Researcher: The target is the ESCO-type acetyltransferase domain-containing protein from Ogataea, possibly just one domain of it: MSYMQHMKSDRQLHDKYHRRAIEGIELGPTNPLLWNLIEQHQLKSGVDGKIVEVNSESPKEISVAKEFLDIVNNILSAPQDNRDWSSDPNRGKVFMFVIRNKAVGICSTERISEGKWMVYDTGELVPKQKIPLAIGISRIYVSHKYRRMGIGLRLLFAVQQHSIYGLTLTKYQIGWSQPSEFGGKLALSFNGVKHKSGKMLIPIYEER

The starting design is a 67-residue minibinder: MSEKFEQIAELIEQLPPADRRKAQRALQQRLDNYYQQKFVNGGDGSYEAVLQSAIDEAKSTLERLRQ

Here is the predicted structure of the unmutated complex.
């Protein structure tokens, strides 16, 4: 492989991820009737959106979710995420925000039992205290074109209402695996807690 | 720990719709209060005790409604 061919291949892959990071992922012709619609929303801009839950019994839906998560991991320079949601909805779920047959937001979750407080500004873990948690946010991402429209918060509300059948979670039962800059600001806004020292804390959990 | 939370979900699902919504809101508020007292205000509290109390209340409600 020549140096110029290698550079072209790297640029083409980067351009694919960059375009999908900005615009979202086209769901294809099998999408609209097979997706489990859980919520409908009209965004502030007047754009209609939907939240869907990925069906762990649908290989096509799983494949789309894995593709989106691979793009997210590449953008965030994150390691491979836990994908137990793809085989067992009691171990985790994936929610996607869809606009005009294009997935523009994703939130993957896993069932957890506990976590720790982390100081937002420093990343330091608060020793000794464990937090009982129910659901961990493994990855959350919104395509750049659709940011500042409340999509991330809508995905988190869906996690609260749809992660465990028959229950609505309190926001304090939800922890964060390793928040990126986008995910960290969202975590602070969603369930950050102000300590009497003045420091802001967010609940995190360790991936296994 | 998540076993008690799943047990509460199963019990609440058995309630009539109005009672179910009331129980869901009550559980959510009890848990919010637990987290606020335990982790923000420095108070005492037991997560398992809150869950067990909610389980006991749901069972009591179901028993009354079935009579």
């Amino acid at each position: 492989m020549s140096y110029m061919q290698h550079m072209k291949s790297d640029r083409q892959l980067h351009d694919k991820y960059h375009r999908r990071a900005i615009e979202g992922i086209e769901l294809g012709p099998t999408n609209p009737l097979l997706w489990n619609l859980i919520e409908q929303h009209q965004l502030k801009s007047g754009v209609d959106g939907k939240i869907v839950e990925v069906n762990s019994e649908s290989p096509k839906e799983i494949s789309v979710a894995k593709e989106f998560l691979d793009i997210v991991n590449n953008i965030l320079s994150a390691p491979q995420d836990n994908r137990d949601w793809s085989s067992d909805p009691n171990r985790g779920k994936v929610f996607m925000f869809v606009i005009r047959n294009k997935a523009v937001g994703i939130c993957s979750t896993e069932r957890i039992s506990e976590g720790k407080w982390m100081v937002y500004d420093t990343g330091e873990l608060v020793p000794k205290q464990k937090i009982p948690l129910a659901i961990g946010i493994s990855r959350i991402y919104v395509s750049h074109k659709y940011r500042r429209m409340g999509i991330g918060l809508r995905l988190l509300f869906a996690v609260q209402q749809h992660s465990i059948y028959g229950l609505t979670l309190t926001k304090y039962q939800i922890g964060w695996s390793q928040p990126s800059e986008f995910g960290g600001k969202l975590a602070l806004s969603f369930n950050g807690v102000k300590h009497k020292s003045g420091k802001m804390l967010i609940p995190i959990y360790e991936e296994r | 720990m998540s076993e008690k939370f799943e047990q509460i979900a199963e019990l609440i699902e058995q309630l009539p719709p109005a009672d179910r919504r009331k129980a869901q809101r009550a559980l959510q508020q009890r848990l919010d209060n637990y987290y606020q007292q335990k982790f923000v205000n420095g108070g005492d509290g037991s997560y398992e005790a809150v869950l067990q109390s909610a389980i006991d209340e749901a069972k009591s409600t179901l028993e009354r409604l079935r009579q």

Where do they meet?

Modeller: Mostly on target loops around Pro132 and from Ile164 to Thr170, with nearby Trp117, Tyr172 and Gln173. Residues I number above 100 are the target's; the rest are the binder's. All structures and binding outcomes here are model predictions, with no assay behind them.

Researcher: With that design as the baseline, what about leucine 31 to methionine and phenylalanine 39 to methionine?

Modeller: The candidate comes out far behind in the prediction, with no reliable bound arrangement. In the baseline's second helix, Leu31 only grazes the target, while Phe39 lies against Trp117, Gln129, Ile131 and Pro132. Flexible methionine may replace that flat ring poorly.

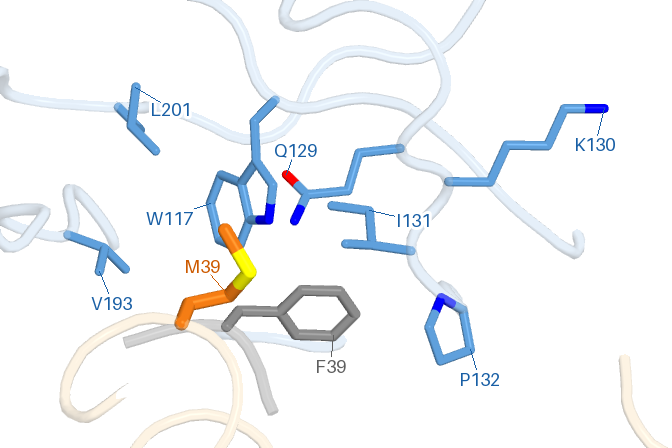
Phenylalanine 39 to methionine near target Trp117, Ile131 and Pro132, with the old side chain gray, the new orange and target residues blue. These views use one predicted model apiece and draw its polar contacts as dashes; some don't hold up in repeat predictions, and the text doesn't count them.

Researcher: Aspartate 32 to asparagine, with phenylalanine 39 to tyrosine?

Modeller: Binding is much less likely, by the model, and placement is uncertain. Asp32, in the second helix, hydrogen-bonds to target Thr170. Removing its charge could matter, as could pushing a hydroxyl into Phe39's largely nonpolar surroundings.

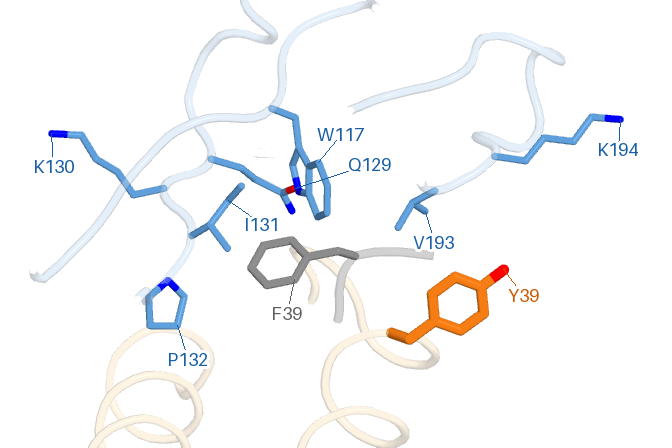
Phenylalanine 39 to tyrosine, overlaid on the baseline pose near target Trp117 and Pro132.

Researcher: Phenylalanine 5 to leucine, alanine 9 to glutamate and leucine 27 to tyrosine?

Modeller: This candidate is predicted to bind more weakly. In the first helix, Phe5 covers target Ile164, Leu167, Leu169 and Gln173, whereas leucine hardly reaches the surface. Position 9 shifts from Leu167 to Ile164 and Tyr165, and Glu6 loses its salt bridge to Arg111. Tyr27, in the second helix, adds a hydrogen bond to Gln173, apparently without compensating.

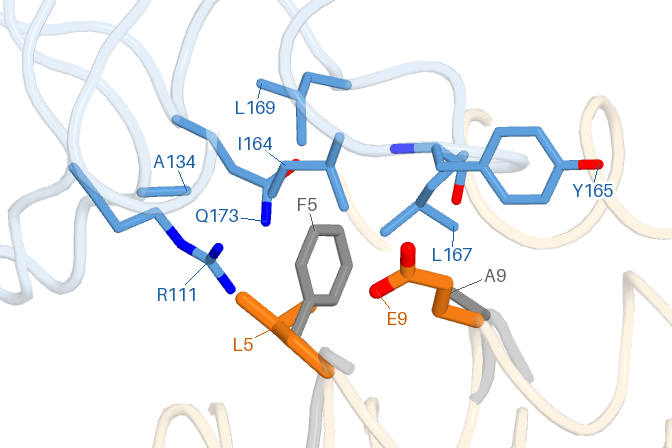
Phenylalanine 5 to leucine and alanine 9 to glutamate, near target Ile164, Tyr165 and Leu167.

Researcher: Tyrosine 35 to threonine and valine 40 to tyrosine?

Modeller: The pair is computed to be very unfavorable, leaving no dependable pose. In the second helix, Tyr35 spans target Ile131, Pro132, Thr170, Tyr172 and Gln173 and hydrogen-bonds to Pro132's backbone. Threonine probably cannot reach so far, and tyrosine may crowd Val40's place against Val193.

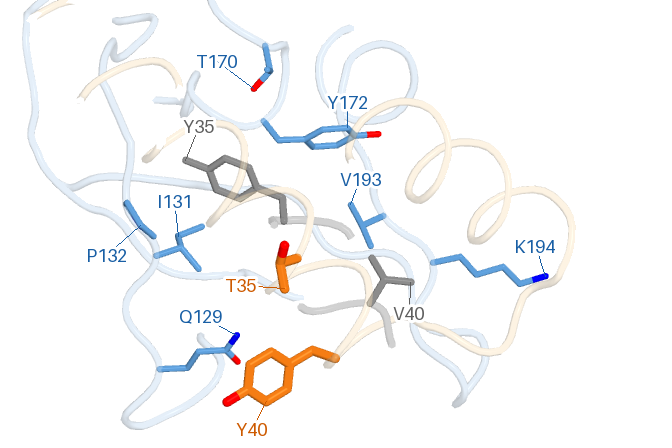
Tyrosine 35 to threonine and valine 40 to tyrosine, near target Pro132, Tyr172 and Val193.

Researcher: Alanine 9 to asparagine alone?

Modeller: It falls far behind in the prediction. Ala9 rests against target Leu167, and with asparagine the model cannot settle on a complex. A larger, polar group probably fits this hydrophobic spot badly.

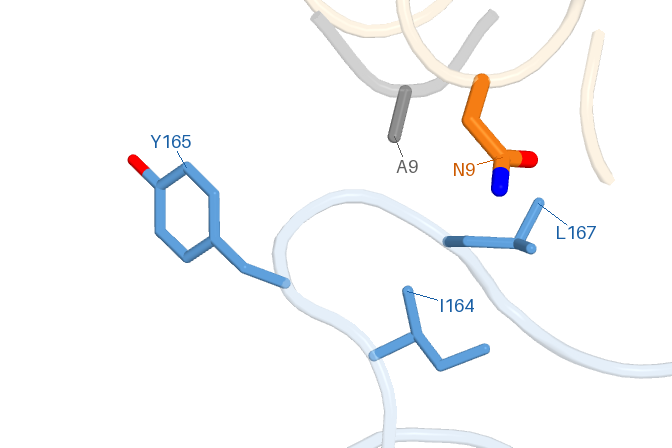
Alanine 9 to asparagine beside target Ile164, Tyr165 and Leu167.

Researcher: Alanine 9 to leucine, glutamine 24 to threonine and tyrosine 47 to isoleucine?

Modeller: These make binding far less likely, by the model, with no clear pose. Leucine is nonpolar, so size may matter at position 9. But the replacements also remove second-helix Gln24, which hydrogen-bonds to target Gly166's backbone, and third-helix Tyr47, which touches Pro132.

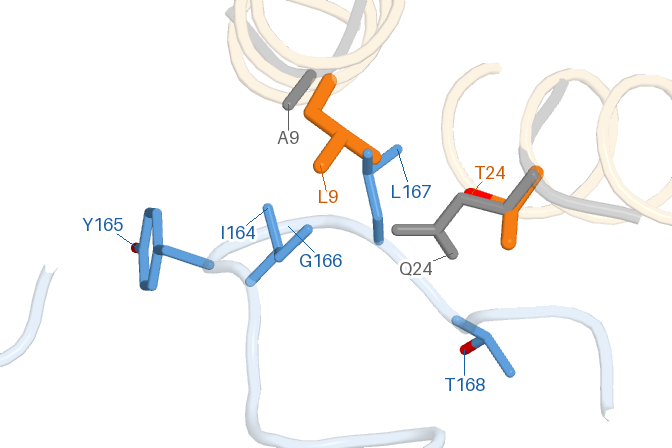
Glutamine 24 to threonine and alanine 9 to leucine, overlaid on the baseline pose near target Gly166 and Leu167.

Researcher: Glutamate 6 to proline, phenylalanine 39 to valine and valine 40 to glutamate?

Modeller: Predicted binding is much weaker, and the placement unreliable. Proline cannot form Glu6's salt bridge to target Arg111 and may distort the first helix. Valine shrinks position 39, and glutamate brings charge toward Val193. Any could contribute.

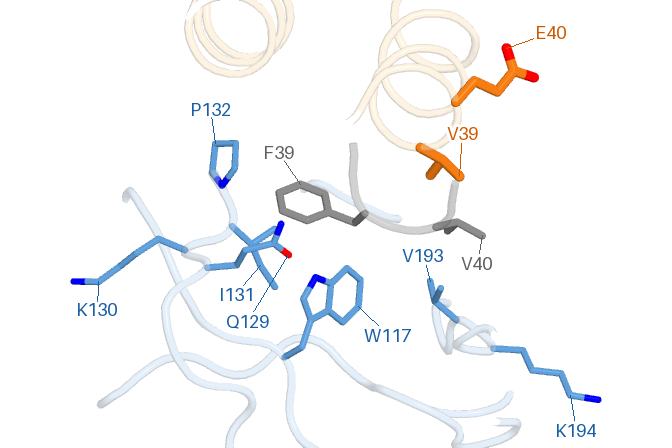
Phenylalanine 39 to valine and valine 40 to glutamate, overlaid on the baseline pose near target Trp117 and Val193.

Researcher: Tyrosine 34 to phenylalanine, glutamine 36 to glutamate and phenylalanine 39 to tyrosine?

Modeller: This candidate comes out far behind in the prediction, without a trustworthy pose. Along the second helix, Tyr34 touches target Pro132 and Gln36 hydrogen-bonds to Tyr172. Tyrosine at 39 recurs in a poor candidate, which makes it suspect, though it is not isolated.

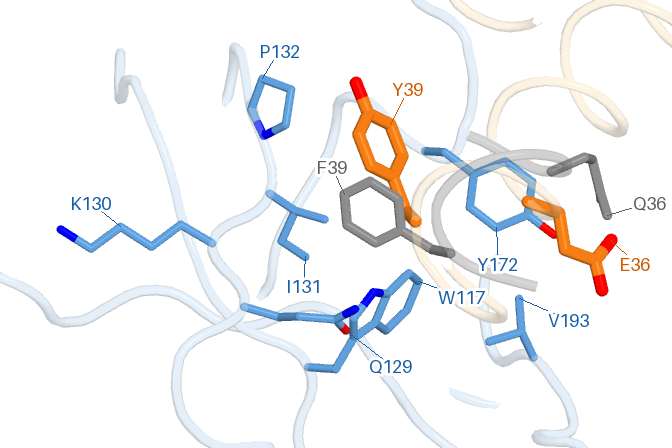
Phenylalanine 39 to tyrosine and glutamine 36 to glutamate, near target Trp117, Pro132 and Tyr172.

Researcher: Glutamate 13 to asparagine, glutamine 28 to asparagine and aspartate 32 to glutamate?

Modeller: The candidate is predicted to bind more tightly and becomes the baseline. In the first helix, Asn13 still touches target Tyr165, now hydrogen-bonding to its backbone. In the second, position 28 switches its backbone partner from Leu169 to Thr168, and Glu32 trades the Thr170 hydrogen bond for packing against Tyr172. Short amides may suit this loop's exposed backbone, but credit belongs to the set.

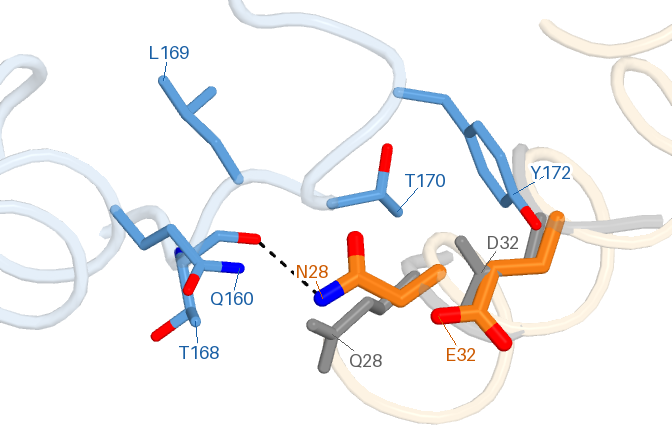
Glutamine 28 to asparagine and aspartate 32 to glutamate, near target Thr168, Thr170 and Tyr172.

Researcher: Methionine 1 to phenylalanine, tyrosine 34 to leucine and lysine 38 to alanine?

Modeller: Together they are computed to be strongly unfavorable, with no convincing complex. Met1, in the opening loop, only brushes target Arg111, Ile112 and Ser113, and second-helix Lys38 has no consistent partner. Losing Tyr34's ring against Pro132 is one possible cause.

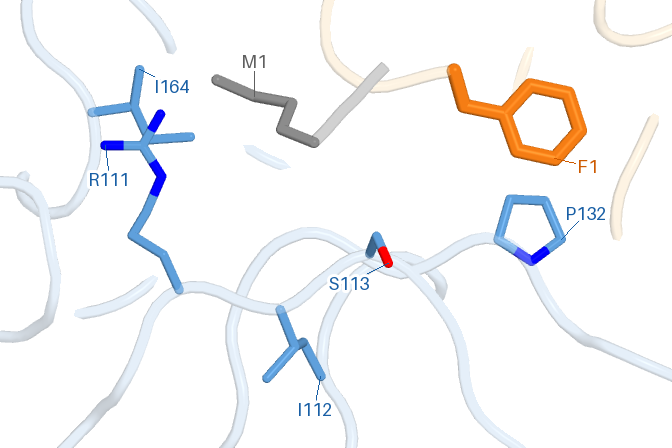
Methionine 1 to phenylalanine, overlaid on the baseline pose near target Arg111, Ile112 and Ser113.

Researcher: Phenylalanine 39 to leucine by itself?

Modeller: It is predicted to bind more weakly. Leucine keeps target Trp117 and reaches Val193 but leaves Gln129, Ile131 and Pro132. The ring seems better at bridging this patch, even though Met1 gains contacts with Ile112 and Ala134.

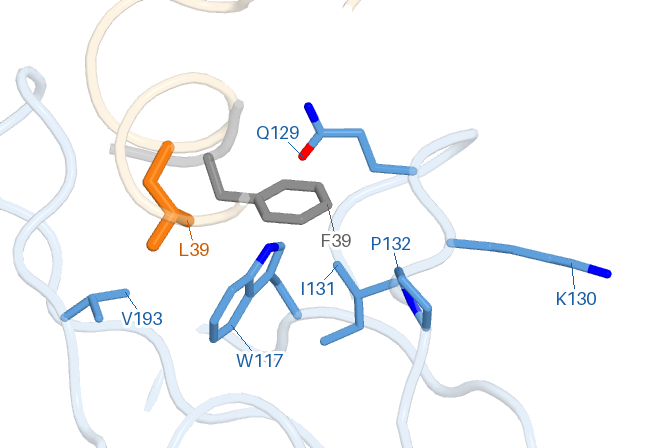
Phenylalanine 39 to leucine near target Trp117, Pro132 and Val193.

Researcher: Glutamine 36 to tryptophan and valine 40 to leucine?

Modeller: The candidate comes out behind in the prediction. Trp36 loses the hydrogen bond to target Tyr172, and Leu40 leaves Val193 to skim Lys196. Met1 gains the same contacts, but the added bulk finds little to pack against.

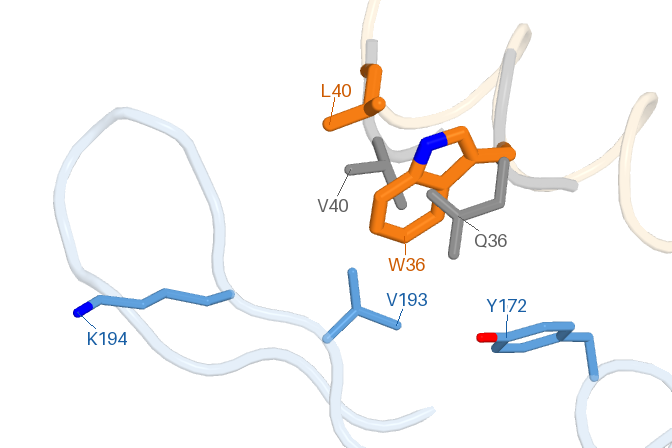
Valine 40 to leucine and glutamine 36 to tryptophan, near target Tyr172 and Val193.

Researcher: Glutamine 24 to arginine and asparagine 28 to serine?

Modeller: Binding is less likely, by the model. Arg24 keeps target Leu167 and adds a hydrogen bond to Gly166's backbone. Ser28 still bonds to Thr168's backbone but loses contact with Thr170, so it may be too small.

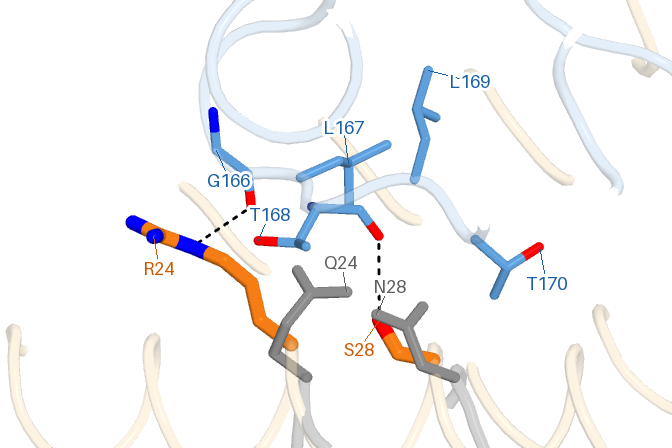
Glutamine 24 to arginine and asparagine 28 to serine, along target Gly166 to Thr170.

Researcher: Leucine 31 to alanine and phenylalanine 39 to histidine?

Modeller: Much weaker binding is predicted, and the pose is unresolved. Histidine's smaller, polar ring probably suits target Trp117 and Ile131 poorly. Leu31 has little target contact but could support the binder's fold.

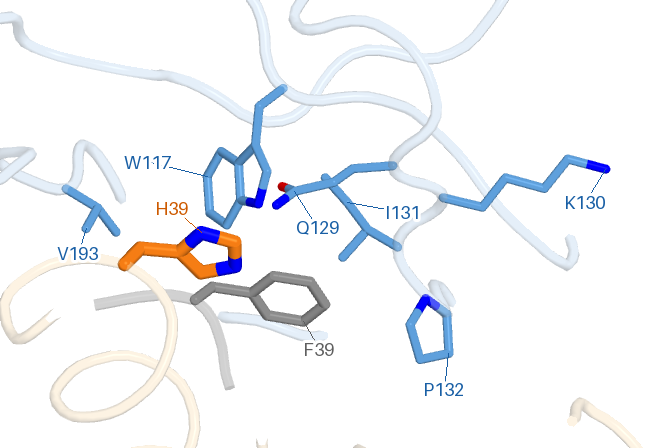
Phenylalanine 39 to histidine near target Trp117, Ile131 and Pro132.

Researcher: Glutamate 3 to proline and tyrosine 34 to phenylalanine?

Modeller: This pair comes out ahead in the prediction and joins the baseline. Position 3 makes no lasting target contact either way, and Phe34 keeps a ring on Pro132. Met1 gains backbone hydrogen bonds to Ile112 and Ser113 and packs against Ala134. Proline near the helix's start might steady it, though Met1 also gains contacts in weaker candidates.

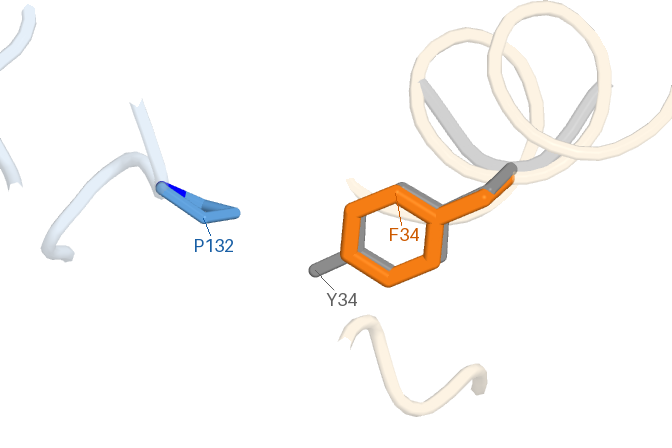
Tyrosine 34 to phenylalanine beside target Pro132.

Researcher: Phenylalanine 5 to valine and phenylalanine 39 to leucine?

Modeller: The prediction is about level, so the baseline stays. Val5 makes only glancing contact, and Leu39 again leaves target Ile131 and Pro132. Lys38 now touches those residues and hydrogen-bonds to Lys130's backbone, perhaps compensating. Neither ring appears indispensable here.

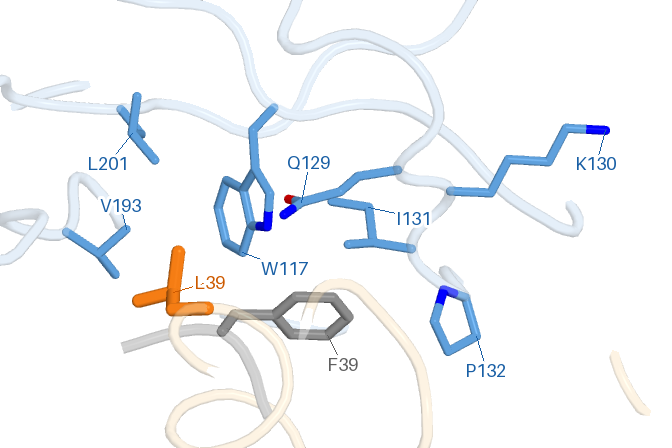
Phenylalanine 39 to leucine near target Trp117, Ile131 and Val193.

Researcher: Glutamine 24 to asparagine?

Modeller: It is computed to be favorable and is carried forward. Like glutamine in this baseline, asparagine lies against target Leu167 and Thr168 and hydrogen-bonds to Thr168's backbone. Glu32 gains a hydrogen bond to Thr170. The shorter amide may seat the helix better, though its own unchanged contacts do not explain the gain.

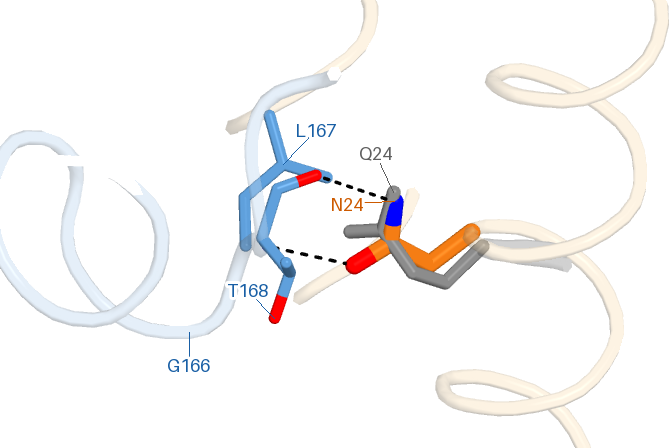
Glutamine 24 to asparagine beside target Gly166, Leu167 and Thr168.

Researcher: Which design is best overall?

Modeller: That one, far ahead of the start in the prediction, with a confidently modelled interface. It carries Pro3, Asn13, Asn24, Asn28, Glu32 and Phe34: MSPKFEQIAELINQLPPADRRKANRALNQRLENFYQQKFVNGGDGSYEAVLQSAIDEAKSTLERLRQ

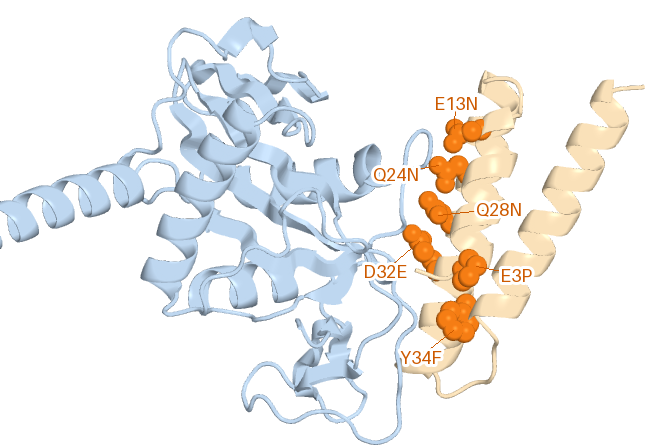
The final complex, target pale blue and binder pale orange, with side chains that differ from the start as orange spheres.

Researcher: What does this target want from a binder?

Modeller: The predictions favor aromatic rings around target Pro132, at binder positions 34, 35, 39 and 47, with phenylalanine at 39 reaching Trp117. Near Leu167, they favor Phe5 and a small residue at 9, although smaller hydrophobic residues at 5 and 39 can break even together.

Along the loop from Tyr165 to Thr170, they favor asparagines at 13, 24 and 28 that hydrogen-bond to backbone, with Glu32 beside Thr170 and Tyr172, and Met1 free to pair with Ile112. They disfavor enlarging position 9, polar rings at 39 and extra bulk at 36 and 40, though much of that evidence comes from combined replacements.